# Mutating a minibinder against a Diversispora HMG box protein

The target was an HMG box domain-containing protein from Diversispora.

Target sequence: MSNFETLLANMNMNNIRLSPEIDEVLNFFNSKRPMRDHNRCHAFMIFRYSVAKECKRIGESNAILIGRATNHLWNTSTSQEKAEYSNLSQRIKSHYN

Starting minibinder: ETEAEKLLRFLIEQVKQTDDEEVYEDAYDEATDVYEKSKGDPEAAELYKEFLEVYREKKRESQ

This is the structural model for those sequences.
Amino acid sequence: MSNFETLLANMNMNNIRLSPEIDEVLNFFNSKRPMRDHNRCHAFMIFRYSVAKECKRIGESNAILIGRATNHLWNTSTSQEKAEYSNLSQRIKSHYN
Amino acid sequence: ETEAEKLLRFLIEQVKQTDDEEVYEDAYDEATDVYEKSKGDPEAAELYKEFLEVYREKKRESQ
């Protein structure tokens, strides 16, 4: 199995299917904020955060593997699963308006 | 090739391959973050310029 296939096999998908708490995402977004418009907190960015967090939990820190996993999992997510992240994105954007 | 250069090449291809605004807008944020953290790497600066060209074309197509 490739490193990518091994990464996917070790991930607990429950940690990704349930979107994170809004306060957790606000803290993450604010840590990256100096040159960024808060209105750019998009659903995929929050999803990548969840994927990266799960990868880190199992010991994977390679950004390219994490990026590949994020793209794969987003593209195979249901519309309902994506909607959870879109709802959270809208709530965050509304927080700063 | 540095990790920043590898990641920027990945993000360029990601923007080229997607029609999903959520995906290419996130790629913009990540590419900008990588570029800001890799000042002093002239190849990363050139890759970031290439990324911005691809991103701008994607934005133009969506409007």
């Amino acid at each position: 199995m490739s490193n990518f296939e091994t990464l996917l096999a070790n991930m607990n998908m429950n940690n990704i299917r349930l979107s994170p708490e809004i306060d957790e995402v606000l803290n993450f977004f604010n840590s990256k904020r100096p040159m960024r418009d808060h209105n750019r907190c998009h659903a995929f960015m929050i999803f990548r955060y969840s994927v990266a967090k799960e990868c880190k939990r199992i010991g994977e820190s390679n950004a390219i593997l994490i990026g590949r996993a994020t793209n794969h999992l987003w593209n195979t997510s249901t519309s309902q699963e994506k909607a959870e992240y879109s709802n959270l994105s809208q709530r965050i954007k509304s927080h700063y308006n | 090739e540095t990790e920043a250069e590898k990641l920027l090449r990945f993000l360029i291809e990601q923007v080229k391959q997607t029609d999903d605004e959520e995906v290419y807008e996130d790629a913009y944020d990540e590419a900008t973050d990588v570029y800001e953290k890799s000042k002093g790497d002239p190849e990363a600066a050139e890759l970031y310029k290439e990324f911005l060209e691809v991103y701008r074309e994607k934005k133009r197509e969506s409007q």

All structures and outcomes here were computed, with binding judged by a prediction model's score rather than by experiment.

## The loop and second helix

The first trial, D20L, replaced an aspartate in the binder's loop that hydrogen bonded to the target's W74. The variant was inferior to the starting design by the score. It could not be placed on the target with confidence, so its contacts were unknown. Leucine's side chain cannot accept a hydrogen bond from tryptophan, which may explain the loss.

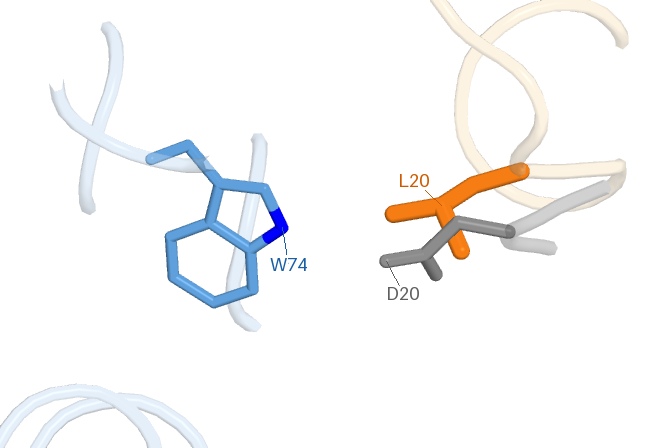
D20L beside the target's W74, with the old side chain in gray, the new one in orange and the target residue in blue. Each close-up shows one of several predicted models, with close polar atoms joined by dashes; only those that persist from model to model count as bonds in the text.

Next, E36F changed a glutamate on the binder's helix 2 that had no lasting contact with the target. The score was essentially unchanged, and the mutation was dropped. Phenylalanine found no steady partner either, although the binder's E22 gained a hydrogen bond to the backbone of target F44. A large hydrophobic group probably offers little without a surface to rest against.

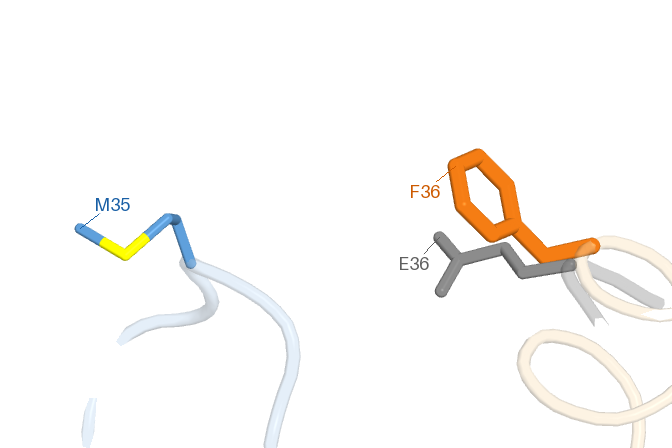
E36F, shown with the target's M35.

E22Q altered a helix 2 glutamate that lay against the target's A43 and hydrogen bonded to its backbone. By the score, this was an inferior design, and its binding mode was uncertain. Glutamine has nearly the same shape, but a neutral amide generally accepts a backbone hydrogen bond less strongly than a carboxylate, and it may have supplied nothing in return.

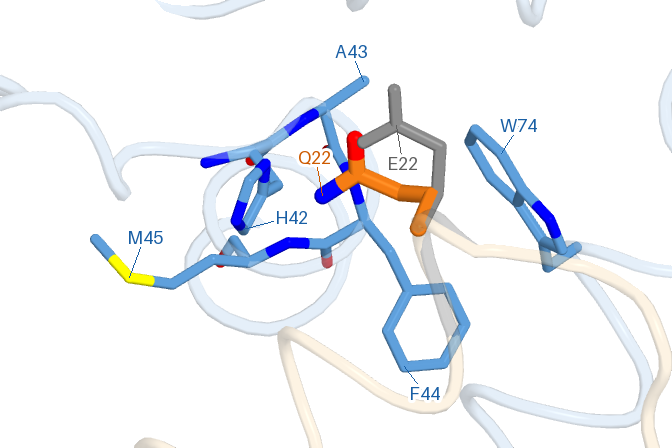
E22Q overlaid on the earlier design's pose, with target residues H42, A43, F44, M45 and W74.

V23F enlarged the helix 2 valine that rested on the target's F44. It proved inferior by the score, leaving the starting design as the running best. No reliable complex emerged. One possibility is that the ring was too bulky for a space that suited valine.

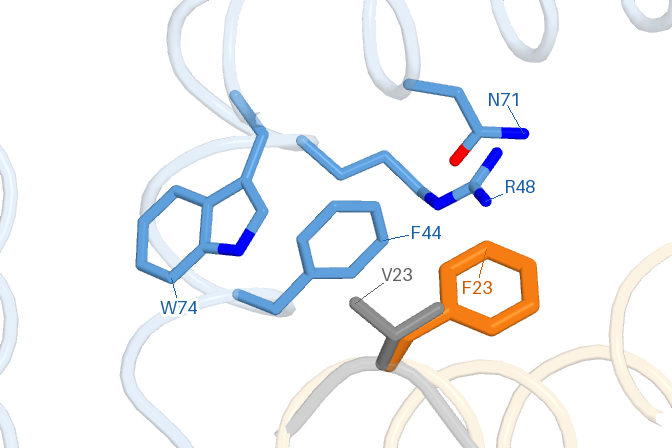
V23F placed on the earlier design's pose, among the target's F44, R48, N71 and W74.

D29E lengthened a helix 2 aspartate that formed salt bridges with the target's R36 and R40. The score stayed about level, so aspartate remained. The glutamate bridged to R40 but not R36, and leaned on target R40 and M45. Elsewhere, binder E22 gained a hydrogen bond to the target's F44 backbone, and binder D26 settled against target R48. These gains and losses may have roughly cancelled.

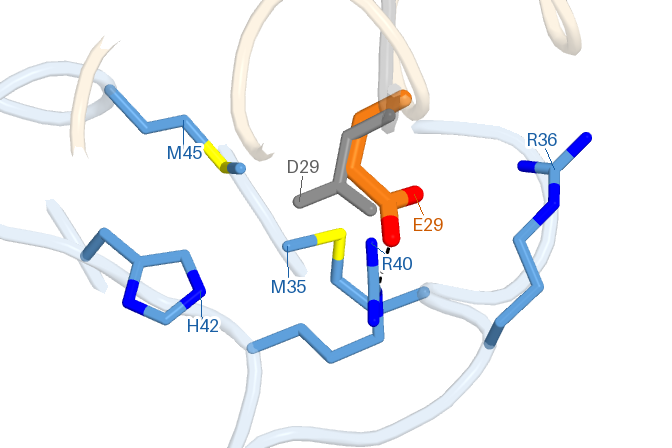
D29E with the target's M35, R36, R40, H42 and M45.

One position along, E30Q neutralized a glutamate that both pressed against the target's R48 and formed a salt bridge with it. The result was far superior by the score and became the running best. Glutamine stayed against R48 without the salt bridge. The binder's L7 now reached target I64, its E22 hydrogen bonded to the backbone of target F44, and its Y28 eased away from target R40. Those shifts do not clearly explain so large a gain. Perhaps stripping water from a carboxylate here cost more than the salt bridge repaid, especially with binder D26 already paired to the same arginine.

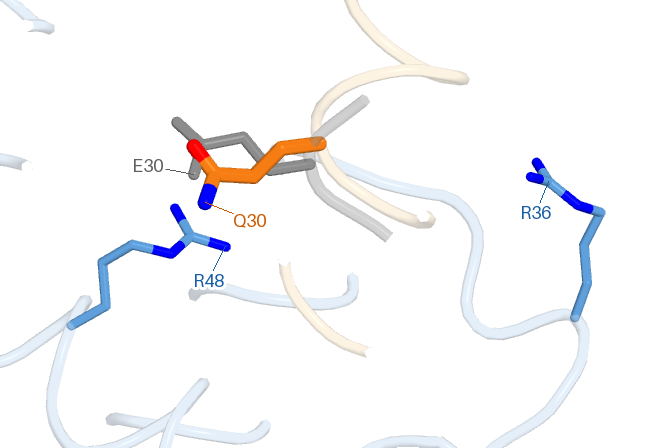
E30Q alongside the target's R36 and R48.

## The face of the first helix

F10M replaced a phenylalanine on the binder's helix 1 that lay across the target's I64, G67 and R68. The score rated it far inferior to the running best, and the prediction gave no trustworthy placement. Glycine leaves an open patch on a helix surface, and a flat ring probably covers the one at G67 better than a flexible methionine can.

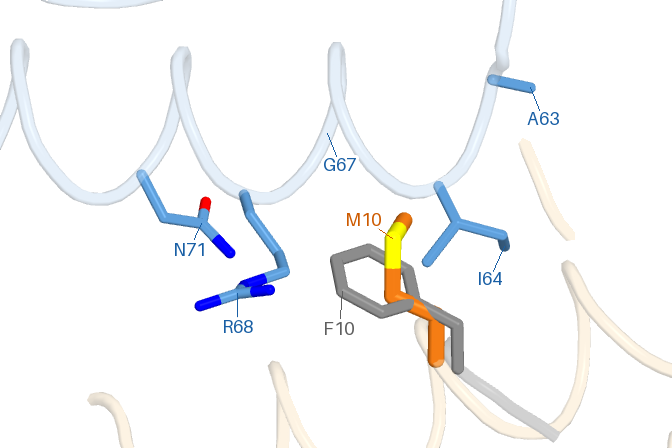
F10M with target residues A63, I64, G67, R68 and N71.

A turn earlier on that helix, L7F changed a leucine touching the target's A63 and I64. This design was superior by the score, and L7F was carried forward with E30Q. The phenylalanine kept only the contact with A63, so the contacts alone do not account for the improvement. A broad ring may simply fit well over a small alanine.

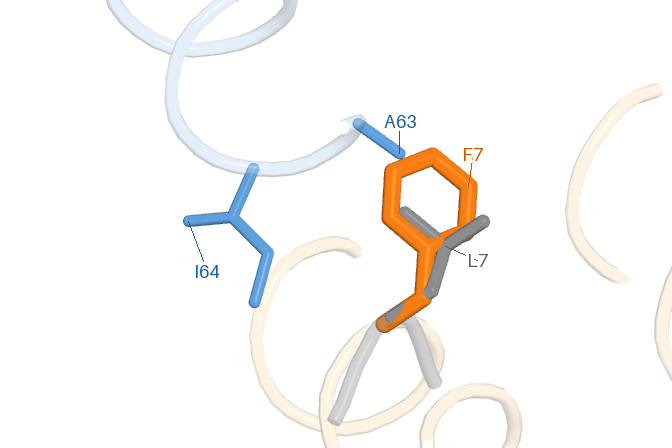
L7F next to the target's A63 and I64.

## Around the target's arginines

The next trial combined Y24F and Q30E on helix 2. The binder's Y24 had no consistent target partner, while its Q30 rested against target R48. Together the mutations were far inferior by the score, and neither was kept. Binder F24 remained unengaged, and E30 restored the salt bridge to R48. The earlier single mutation at position 30 makes the returning charge the likelier cause, though a cost from losing the tyrosine hydroxyl cannot be excluded.

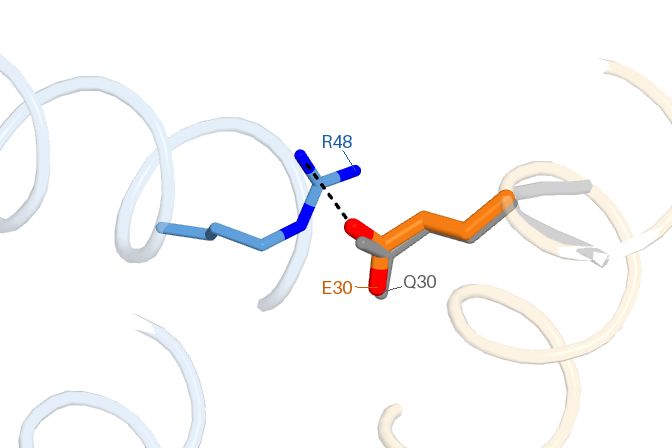
Q30E and the target's R48.

Y28E put an acid in place of a helix 2 tyrosine that only grazed the target's R40. It came out inferior by the score. The glutamate did form a salt bridge with R40, and binder D29 gained contact with target M45. However, the binder's E25 and D29 were already close to that arginine, so another acid may have added more repulsion among neighbours than attraction to the target.

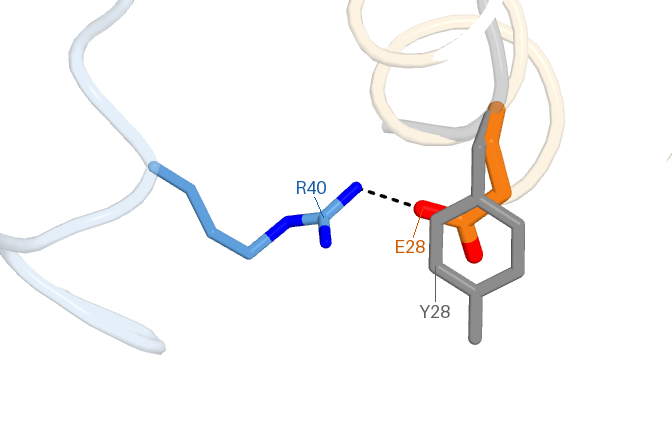
Y28E beside the target's R40.

## The patches around target I64 and W74

F10S swapped the binder ring spanning the target's I64, G67 and R68 for a small polar side chain. By the score it was far inferior, and no dependable arrangement of the two proteins was found. As with methionine, the likely problem was the loss of a broad, flat surface over G67.

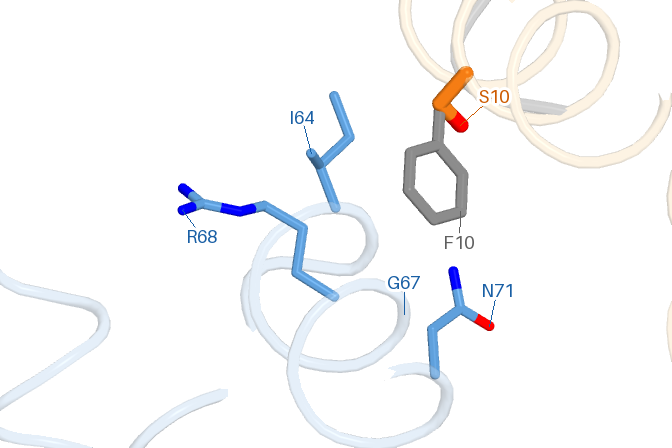
F10S superimposed on the earlier design's pose, with the target's I64, G67, R68 and N71.

K6V and Y55D were tried together. The binder's K6, on helix 1, brushed the target's I64, while Y55, on its helix 3, had no regular contact with the target. The pair was far inferior by the score, and the binder's position was left uncertain. Valine is a modest helix former, and replacing a tyrosine with aspartate could disturb the binder's own fold, but the trial did not separate these possibilities.

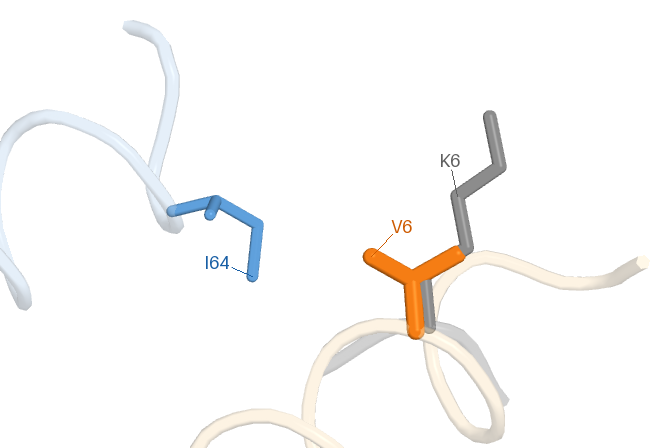
K6V near the target's I64.

Another pairing, K6A and E22L, changed that same lysine at the fringe of target I64 and the binder glutamate hydrogen bonded to the backbone of target A43. This combination was superior by the score, and both mutations joined the running best. Alanine still only skimmed I64, whereas leucine gave up the hydrogen bond and nestled against the target's H42 and W74. Hydrophobic contact with those rings could have supplied the compensation that glutamine lacked at position 22. Neither mutation was tested alone, however, so the credit belongs to the pair.

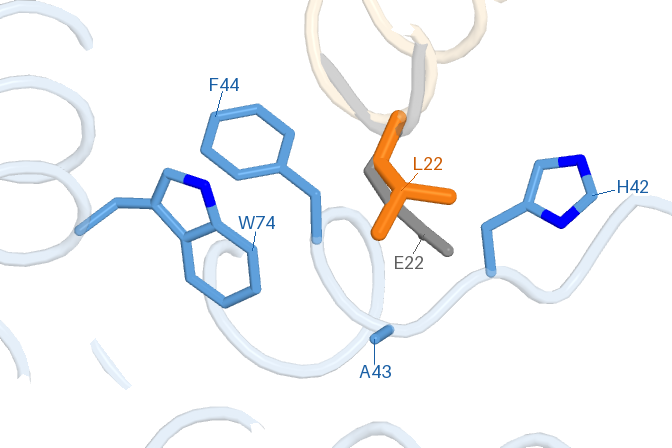
E22L among the target's H42, A43, F44 and W74.

A6L then enlarged the binder's new alanine, which made only glancing contact with target I64. The score showed no real difference, and alanine stayed. Leucine hardly reached I64 either, suggesting that this position sat at the rim of the interface, where extra bulk buried little.

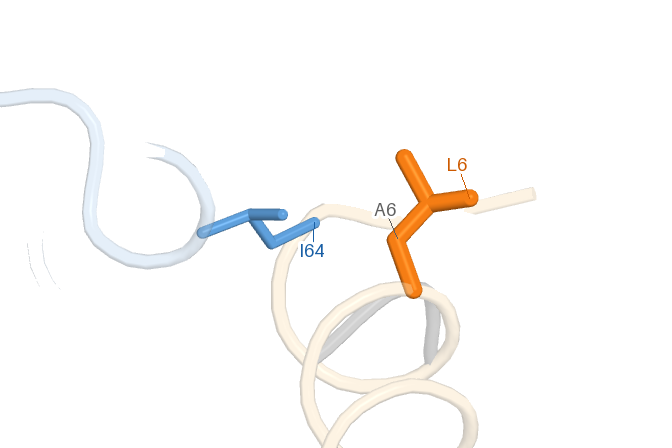
A6L with the target's I64.

L22Y introduced an aromatic ring where the binder's leucine met the target's H42 and W74. The variant was far inferior by the score. Tyrosine touched target H42 and A43 but lost W74, and binder D29 no longer lay against target R40. The longer, more rigid side chain probably could not fit where leucine had.

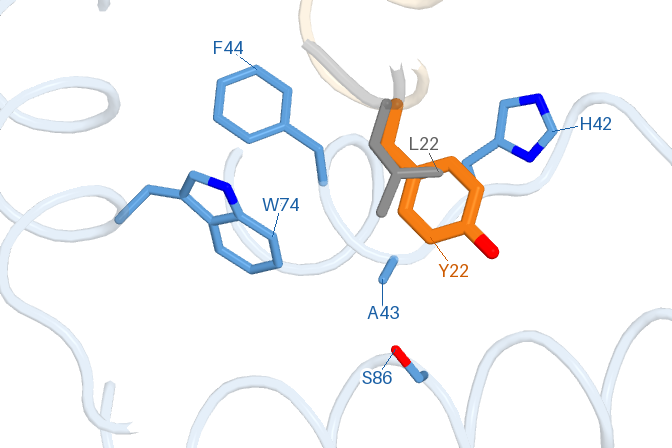
L22Y with target residues H42, A43, F44, W74 and S86.

F10E and Y28E made acids of the binder phenylalanine covering target I64, G67 and R68 and the binder tyrosine at the edge of target R40. The score judged this design far inferior to the running best. Binder E10 touched I64 and formed a salt bridge with R68, while E28 paired with R40. The binder's F7 and D26 also gained contact with target I64 and R48, respectively. Against that, binder Q14 lost its hydrogen bond to target N71, binder L22 left target W74, and binder E25 lost a backbone hydrogen bond with target R40. Y28E had been unfavourable alone, as had other replacements of F10, so both mutations plausibly contributed.

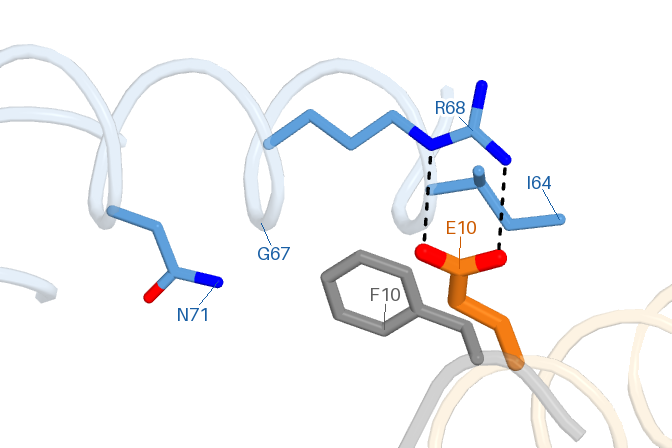
F10E against the target's I64, G67, R68 and N71.

## The whole interface

The best design overall carried K6A, L7F, E22L and E30Q. It was far superior to the start by the score, and its interface was predicted with confidence.

Final minibinder: ETEAEAFLRFLIEQVKQTDDELVYEDAYDQATDVYEKSKGDPEAAELYKEFLEVYREKKRESQ

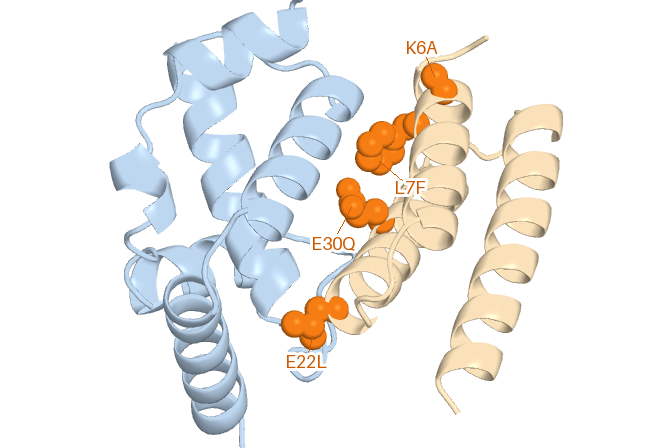
The whole final complex, with the target in pale blue, the binder in pale orange and the side chains that differ from the start as orange spheres.

On the binder's first helix, the predictions favor aromatic rings over the target's small residues: F7 on target A63, and especially F10 across target I64, G67 and R68. Binder Q14 added a hydrogen bond to target N71, though it was never varied. Around the target's own rings, they favor a hydrogen bond acceptor at binder position 20 for W74 and modest aliphatic side chains nearby: valine at 23 against F44, and leucine at 22, which arrived together with K6A, against H42 and W74.

Farther along the second helix, the favored design kept the acids E25 and D29 for target R40 and D26 for target R48, with a neutral glutamine at position 30. The predictions argue against further acids at binder positions 28 and 30, even when they form salt bridges, against large rings at 22 and 23, and against giving up the phenylalanine at 10.